Substitutions in a minibinder against a phosphomevalonate dehydratase small subunit-like protein

The target was a phosphomevalonate dehydratase small subunit-like domain-containing protein from the Bacteroidota/Chlorobiota group. Its site combined a largely hydrophobic helical surface with neighbouring loops, a strand and several charged side chains.

Target sequence, possibly a single domain of the protein: MKNFNVRKIVRGNVSGEAVVLPGSFSFLGDVDMNTSEIISADSPEKGNFIKDKILIYKDTKGSSGGMVVLMTMAKKGIAPKAIATVKPVDYNLAEGAILTKVPFVCEPDGDILNEIKTGDFVYFNSDEGIISVD

Starting minibinder, 66 residues in three helices: METTIEEGLKHFEKVEKLVDKFADLREKIQKRKGATKAELKELKELRKKINDSFSYEYVIEYIKKQ

Folding the sequences together gives this model.
């Protein structure tokens, strides 16, 4: 089992299947907020769904869409189960995660994008600031 | 400034009402498979209002308590 220490943004302990994106992600542009499908043509995970997934990516691109999309998806019951980003927190997304109680962490102390793969089962312990993968 | 649980609840209520309007309009447009010029303008205005309701101070104080 591999552990990563992370910075806590929104606490919560969950587990589930990871969706891992190697780069930046835009909630406004890269996902269909009515279905949770990744729709961006240049995404390696195009056609996958983020509903109930542990979503892991580098950083949030664009400065103004994360809050509204995450809140819309949560209202529809299709939000990610948790979010982890490599780069420091995007505050617009953080507000959305706070208001929807979606666990959110950032700044892992290891190469999480290469050590966790889409489909891996992840233990997300943001109460203690730890992400674990088998 | 006020960074209490009360301030958080007032903030949430305001944002939730705006998000409800945005989500309902998006769903209406998607079901009809088309938006009018007025609806596109309304979506843009709602998104701006939601982003303008963003409280950096609230988020910073919340994160400090984690």
């Amino acid at each position: 089992m591999k552990n990563f220490n992370v910075r806590k943004i929104v606490r919560g302990n969950v587990s589930g299947e990871a969706v891992v994106l190697p780069g930046s992600f835009s909630f406004l542009g890269d996902v269909d907020m009515n279905t949770s499908e990744i729709i961006s043509a240049d995404s390696p995970e195009k056609g996958n769904f983020i509903k109930d997934k542990i979503l892991i990516y580098k950083d949030t691109k664009g400065s103004s869409g994360g809050m509204v999309v995450l809140m819309t998806m949560a209202k529809k019951g299709i939000a990610p189960k948790a979010i982890a980003t490599v780069k420091p927190v995007d505050y617009n997304l953080a507000e959305g995660a706070i208001l929807t109680k979606v666990p959110f962490v950032c700044e892992p102390d290891g190469d999480i994008l290469n050590e966790i793969k889409t489909g891996d089962f992840v233990y997300f312990n943001s109460d203690e600031g730890i992400i674990s993968v088998d | 400034m006020e960074t209490t649980i009360e301030e958080g609840l007032k903030h949430f209520e305001k944002v939730e009402k705006l998000v409800d309007k945005f989500a309902d309009l998006r769903e209406k447009i998607q079901k009809r498979k088309g938006a009018t010029k007025a609806e596109l303008k309304e979506l843009k205005e709602l998104r701006k209002k939601i982003n303008d309701s963003f409280s950096y101070e609230y988020v910073i104080e919340y994160i400090k308590k984690q």

All structures and binding outcomes reported here were computed, and none was measured. Each round applied substitutions to the best design so far, called the parent.

Round 1 combined R47N, F54M and Y58E. In this variant, predicted binding was weaker than in the parent. Binder R47 had rested on target L28, F54 on target M67, Y91, N92 and E95, and Y58 on target I98. The variant could not be placed reliably, so the cost of removing aromatic packing could only be inferred.

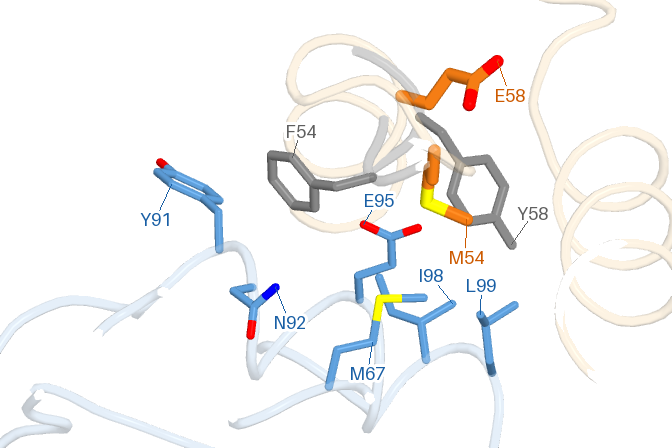
F54M and Y58E near target M67, Y91, E95 and I98, with old side chains in gray, new ones in orange and target residues in blue. In every panel, a dashed line is a polar contact in that particular model; the description keeps to bonds found in a majority of the models.

With V19I and R47E in round 2, modelled binding came out weaker than for the parent. Binder V19 had touched target M71, and R47 target L28. No dependable pose emerged to distinguish the added bulk at one position from the reversed charge at the other.

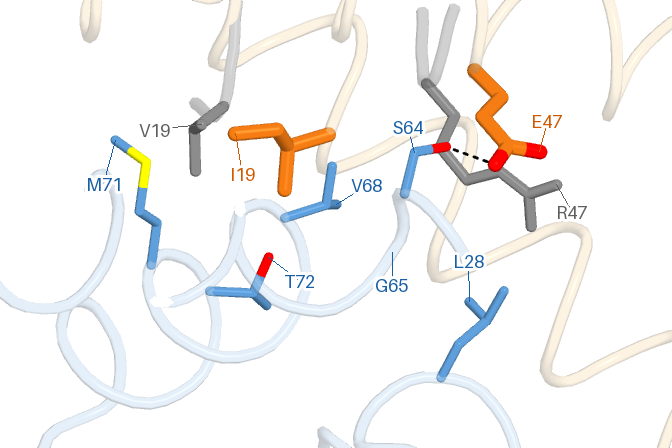
V19I and R47E near target L28, S64, V68 and M71.

Round 3 introduced F54K and Y62D. Computationally, this binder bound far less favorably than the parent. Both substitutions put charges in place of rings, including the one that binder Y62 had laid against target V10 and I98. Burying charge on nonpolar surface is generally costly, but the pose was too uncertain to confirm this explanation.

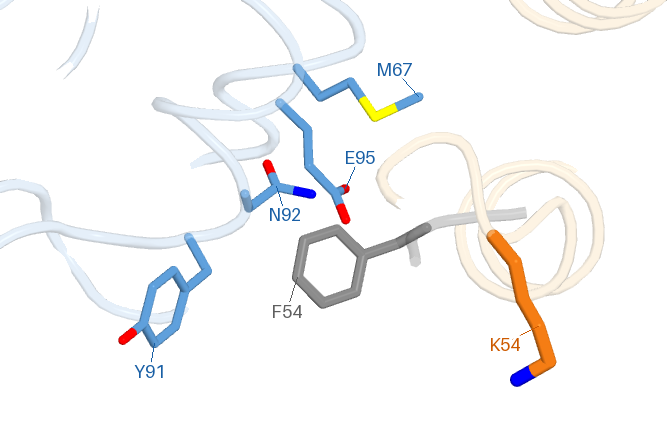
F54K near target M67, Y91, N92 and E95.

In round 4, the predicted affinity conferred by I50F, S53A and I63A trailed the parent's by a wide margin. Binder I50 had contacted target V68, I63 had contacted target I9 and Y91, and S53 had only grazed the surface. Crowding by phenylalanine or a gap left by the shorter residue 63 was plausible, although the variant had no reliable placement.

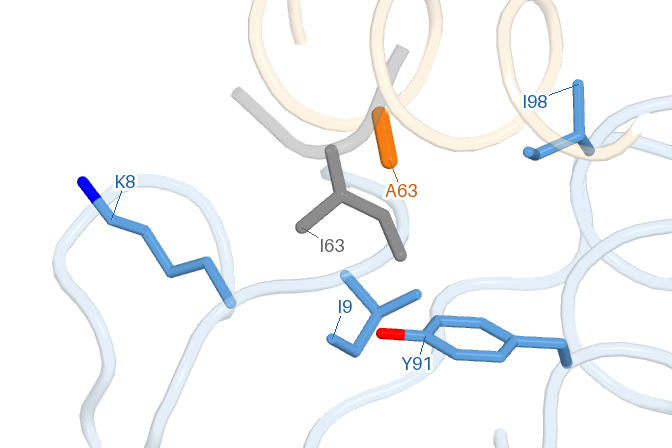
I63A near target K8, I9, Y91 and I98.

Round 5 tested G8S and Y58W, and predicted affinity improved over the parent. Binder G8 had made no steady contact, whereas serine hydrogen-bonded to target E95. Tryptophan extended the packing of position 58 from target I98 to E95 and L99 as well. The pose shifted: binder H11 left target E95, and binder F12 moved from target L99 to V68 and T72. The new hydrogen bond, the broader ring or both may have helped, and both substitutions were carried forward.

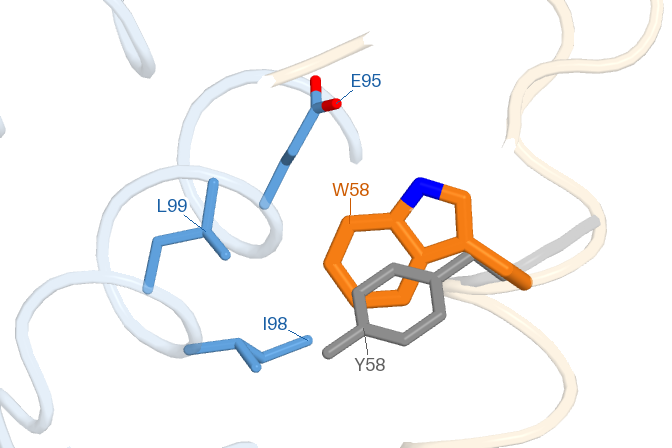
Y58W near target E95, I98 and L99.

In the R47I, Y56H and I63L variant of round 6, modelled binding was weaker than in the new parent. Isoleucine at 47 still touched target L28 but could not reproduce arginine's hydrogen bond to the target S63 backbone. Binder H56 lacked tyrosine's hydrogen bond to target N92, and binder L63 no longer reached target V89. The costs could not be separated.

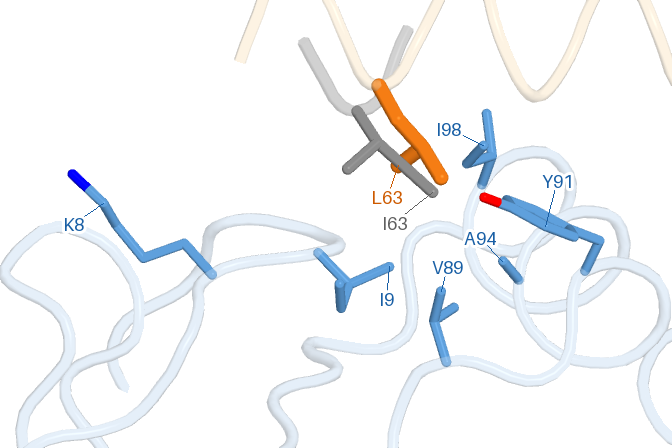
I63L near target I9, V89 and Y91.

With F22H, R26I and I50V in round 7, predicted binding came out much weaker than for the parent. Binder positions 22 and 50 kept their partners. Binder R26, however, had hydrogen-bonded to the backbone of target L28, G29 and V31, while isoleucine merely brushed target I39. Binder R47 and N51 also lost hydrogen bonds to the target backbone, suggesting a looser hold on the loops.

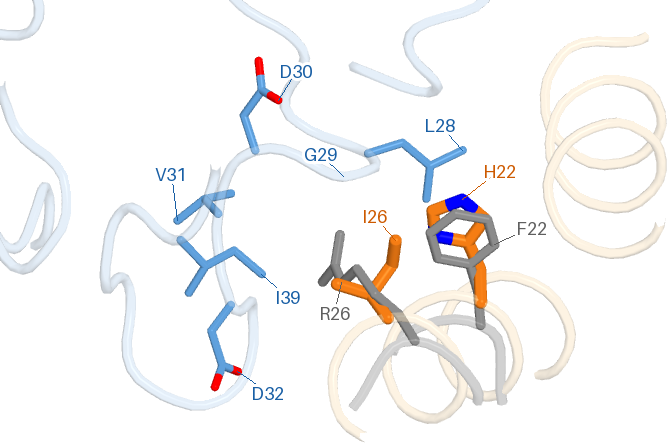
R26I and F22H near target L28, G29, V31 and I39.

Round 8 introduced S8A, E16D and I50L. Computationally, this binder bound far less favorably than the parent. Alanine lacked the hydroxyl that had bonded to target E95, while binder D16 retained the salt bridge to target K75. Position 50 exchanged target L28 for M67, and in a shifted pose binder F12 returned from target V68 and T72 to L99. The serine may therefore have helped set the pose, although it was not changed alone.

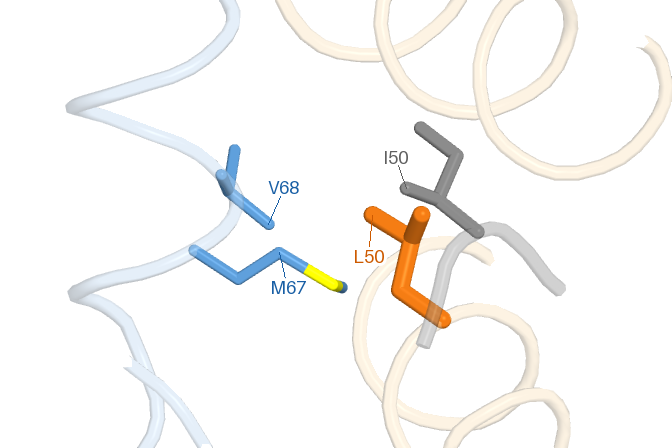
I50L near target M67 and V68, with the old binder laid onto the new pose.

In round 9, the expected affinity conferred by S8D and Q66R trailed that of the parent. Aspartate lost the hydrogen bond to target E95, a like charge that would tend to repel it. Binder R66 kept a backbone hydrogen bond to target R11 but gave up glutamine's contacts with target K8. The pose again shifted, sending binder F12 to target L99, consistent with a positioning role for the serine.

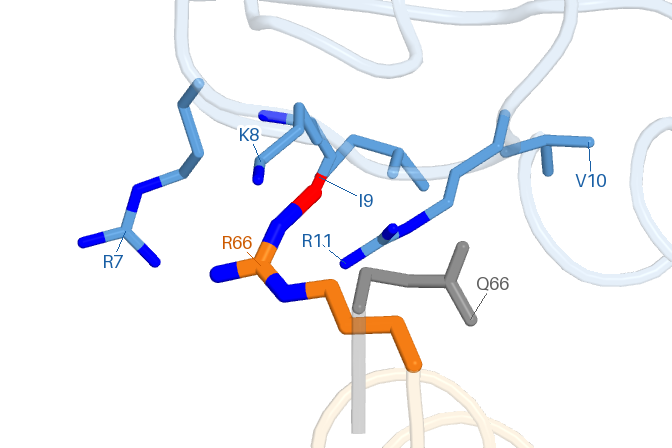
Q66R near target K8, I9, V10 and R11.

Round 10 tested V19A, Q30R and Y56L, and computed affinity rose above the parent's. Binder A19 lay against target M33 and V68, where valine had met M33 and T72. Position 30 skimmed target I39 as before. Binder L56 kept target Y91 and exchanged N92, including the hydrogen bond, for packing against E95. Binder F12 gained target M67, so the smaller side chains may have allowed a better fit, despite a lost salt bridge between binder D20 and target K76. All three substitutions were kept.

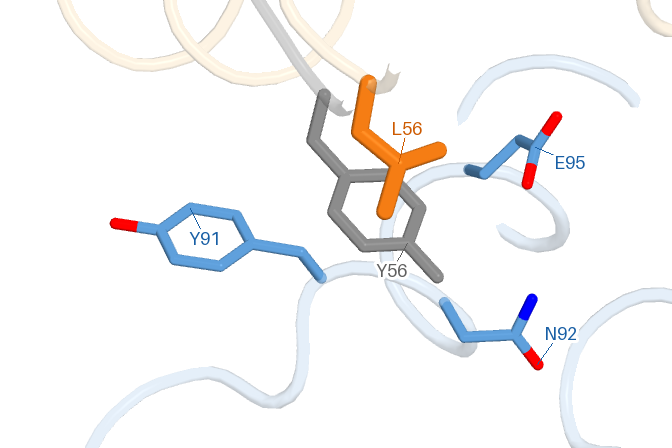
Y56L near target Y91, N92 and E95.

In the F22Y and F54S variant of round 11, predicted binding was about as strong as in the parent. Tyrosine sat against target L28 as phenylalanine had. Binder F54 had no steady contact in this parent, and serine added a hydrogen bond to target E95. Gains and losses elsewhere may have balanced out, and the parent was retained.

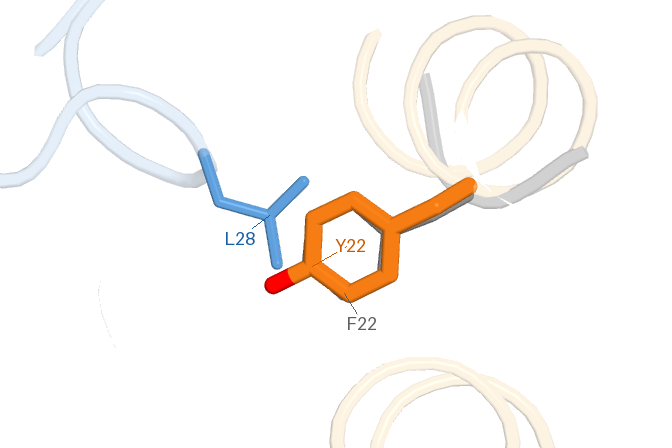
F22Y near target L28.

With S8A, R30V and Q66F in round 12, modelled binding came out far weaker than for the parent. Binder S8 had bonded to target E95, R30 had been marginal, and Q66 had lain along target K8 and I9. The variant's pose was unreliable, but the result agreed with the earlier losses that accompanied removal of the serine.

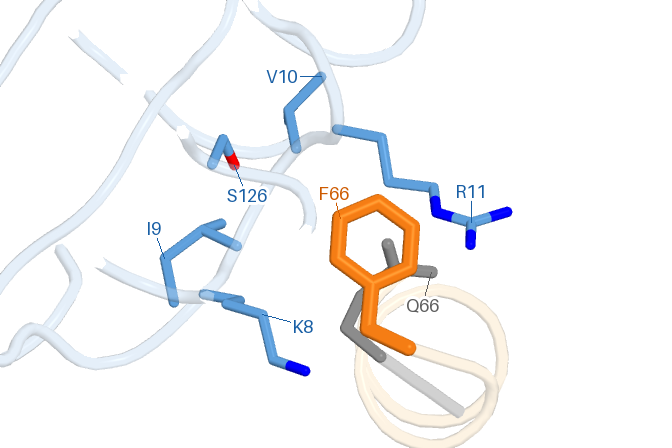
Q66F near target K8, I9, V10 and R11.

Round 13 introduced K37E and F54H. Computationally, this binder bound more favorably than the parent. Histidine packed against target E95 and hydrogen-bonded to it, offering the carboxylate a donor that phenylalanine lacked. Binder position 37 made no steady contact in either form. Histidine was thus the likelier contributor, but serine had also bonded to E95 without a net gain, so ring packing or the distant charge change may have mattered. Both substitutions entered the parent.

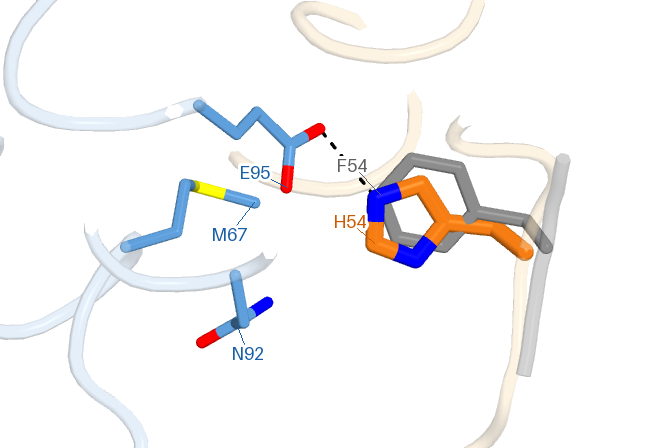
F54H near target M67, N92 and E95.

In round 14, the predicted affinity conferred by F12K and E16D fell far below the parent's. Binder F12 had nestled among target M67, V68, M71 and K75, and E16 had formed a salt bridge with that lysine. Neither replacement held a steady contact. Because aspartate had preserved the bridge in round 8, putting a charge in place of the hydrophobic ring was the more probable cause.

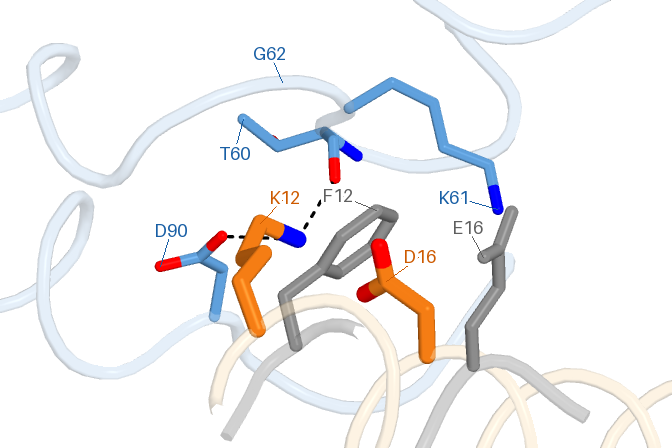
F12K and E16D with target T60, K61, G62 and D90, the old binder laid onto the new pose.

Round 15 tested R26Y, V59A and I60E, and modelled affinity diminished sharply versus the parent. Binder R26 had bonded to the target G29 backbone, V59 had covered target A94 and E95, and I60 had leaned on target Y91. Losing the arginine and thinning the packing of the third helix could each have contributed, but there was no trustworthy pose to examine.

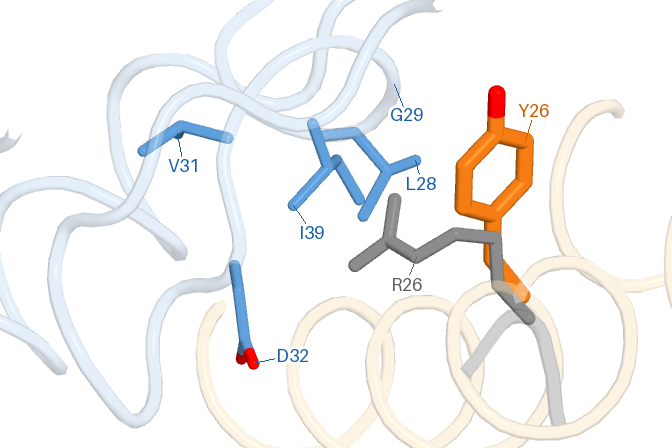
R26Y near target G29, V31, D32 and I39, with the variant laid onto the earlier design's pose.

In the R26E and R30E variant of round 16, predicted binding was much weaker than in the parent. Both arginines had touched target I39, whereas the glutamates met target M33 and N34. The hydrogen bond to target G29 disappeared, and as the pose shifted, so did that between binder S8 and target E95. Glutamate cannot donate to backbone carbonyls and was probably also a poor match for a loop bearing target D32.

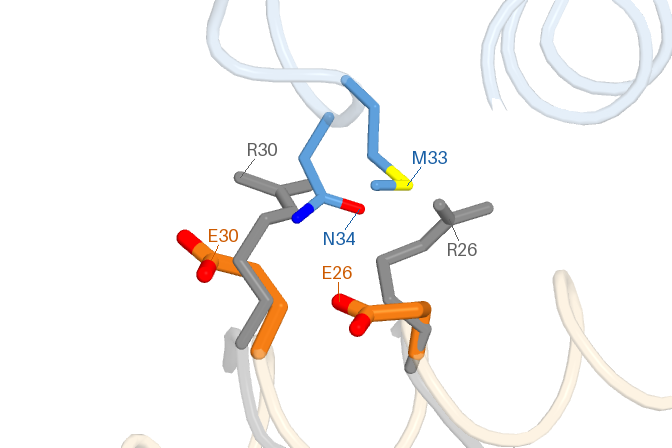
R26E and R30E near target M33 and N34, with the old binder laid onto the new pose.

With F22V, R30V and L56V in round 17, computed binding came out far weaker than for the parent. Binder V22 still reached target L28, but V30 lost target I39 and V56 scarcely met target Y91 and E95. Binder R47 also released target S63. Valine appeared too short at one or more of these positions.

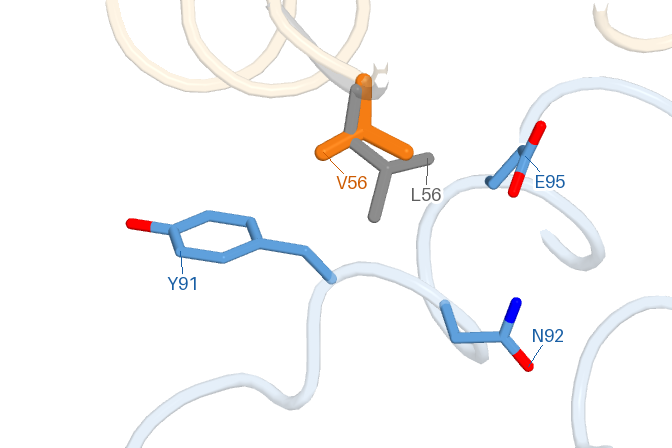
L56V near target Y91, N92 and E95.

Round 18 introduced K28A and I60K. Computationally, this binder bound comparably to the parent, which was retained. Binder position 28 had no steady contact before or after. Lysine at 60 lay against target Y91 as isoleucine had, presumably using its hydrocarbon stem while leaving its charge exposed.

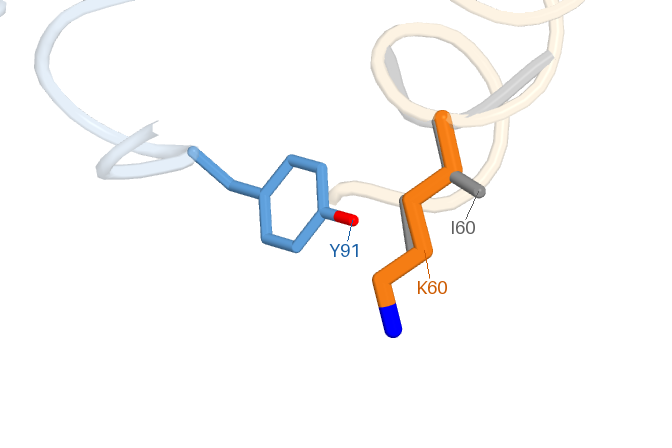
I60K near target Y91.

In round 19, the expected affinity conferred by E16A, D20N and R47Y trailed that of the parent. Alanine removed the salt bridge to target K75, and tyrosine kept target L28 but lost the hydrogen bond to the target S63 backbone. Closer contact between binder N20 and target M33, along with gains elsewhere, apparently did not compensate.

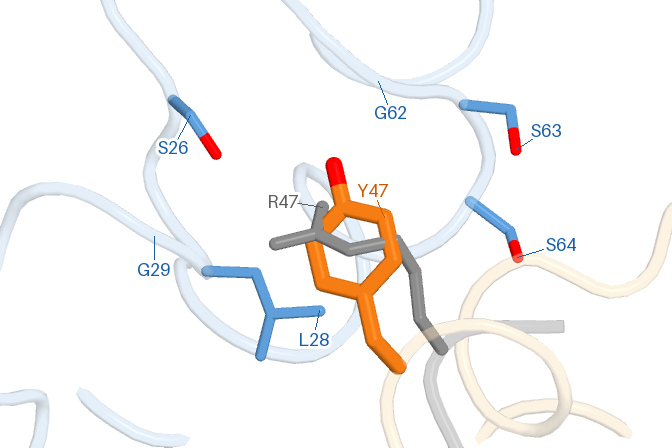
R47Y near target L28, S63 and S64.

The best design was that of round 13, carrying G8S, V19A, Q30R, K37E, F54H, Y56L and Y58W. It was predicted to bind far better than the starting design, and its interface was modelled with confidence.

Final sequence: METTIEESLKHFEKVEKLADKFADLREKIRKRKGATEAELKELKELRKKINDSHSLEWVIEYIKKQ

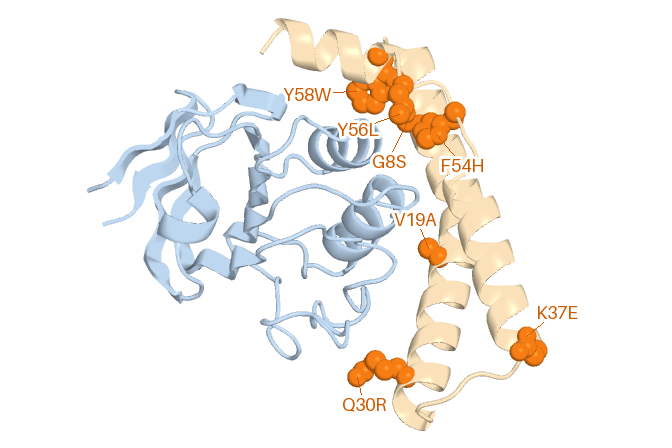
The whole final complex, with the target in pale blue, the binder in pale orange and side chains that differ from the start as orange spheres.

Because substitutions were always made in groups, the preferences of single positions remained inferences. The predictions favored hydrogen-bond donors around target E95, supplied by serine at binder position 8 and histidine at 54. They also favored broad hydrophobic coverage: phenylalanine at 12 on target M67, V68 and M71, leucine at 56 on target Y91, tryptophan at 58 on target I98 and L99, and aliphatic residues at 50, 59 and 63, with alanine sufficient at 19. Toward the edges, they favored arginines at binder 26 and 47 donating to the backbone of target G29 and S63, an acid at 16 facing target K75, and glutamine at 66 along the target strand.

The models tolerated tyrosine at binder position 22 and lysine at 60. They disfavored variants that removed the hydroxyl at 8, put a charge at 12 or 62, replaced the arginine at 26 or 47, brought acids to 26 and 30, or shortened 22, 30 and 56 together to valine.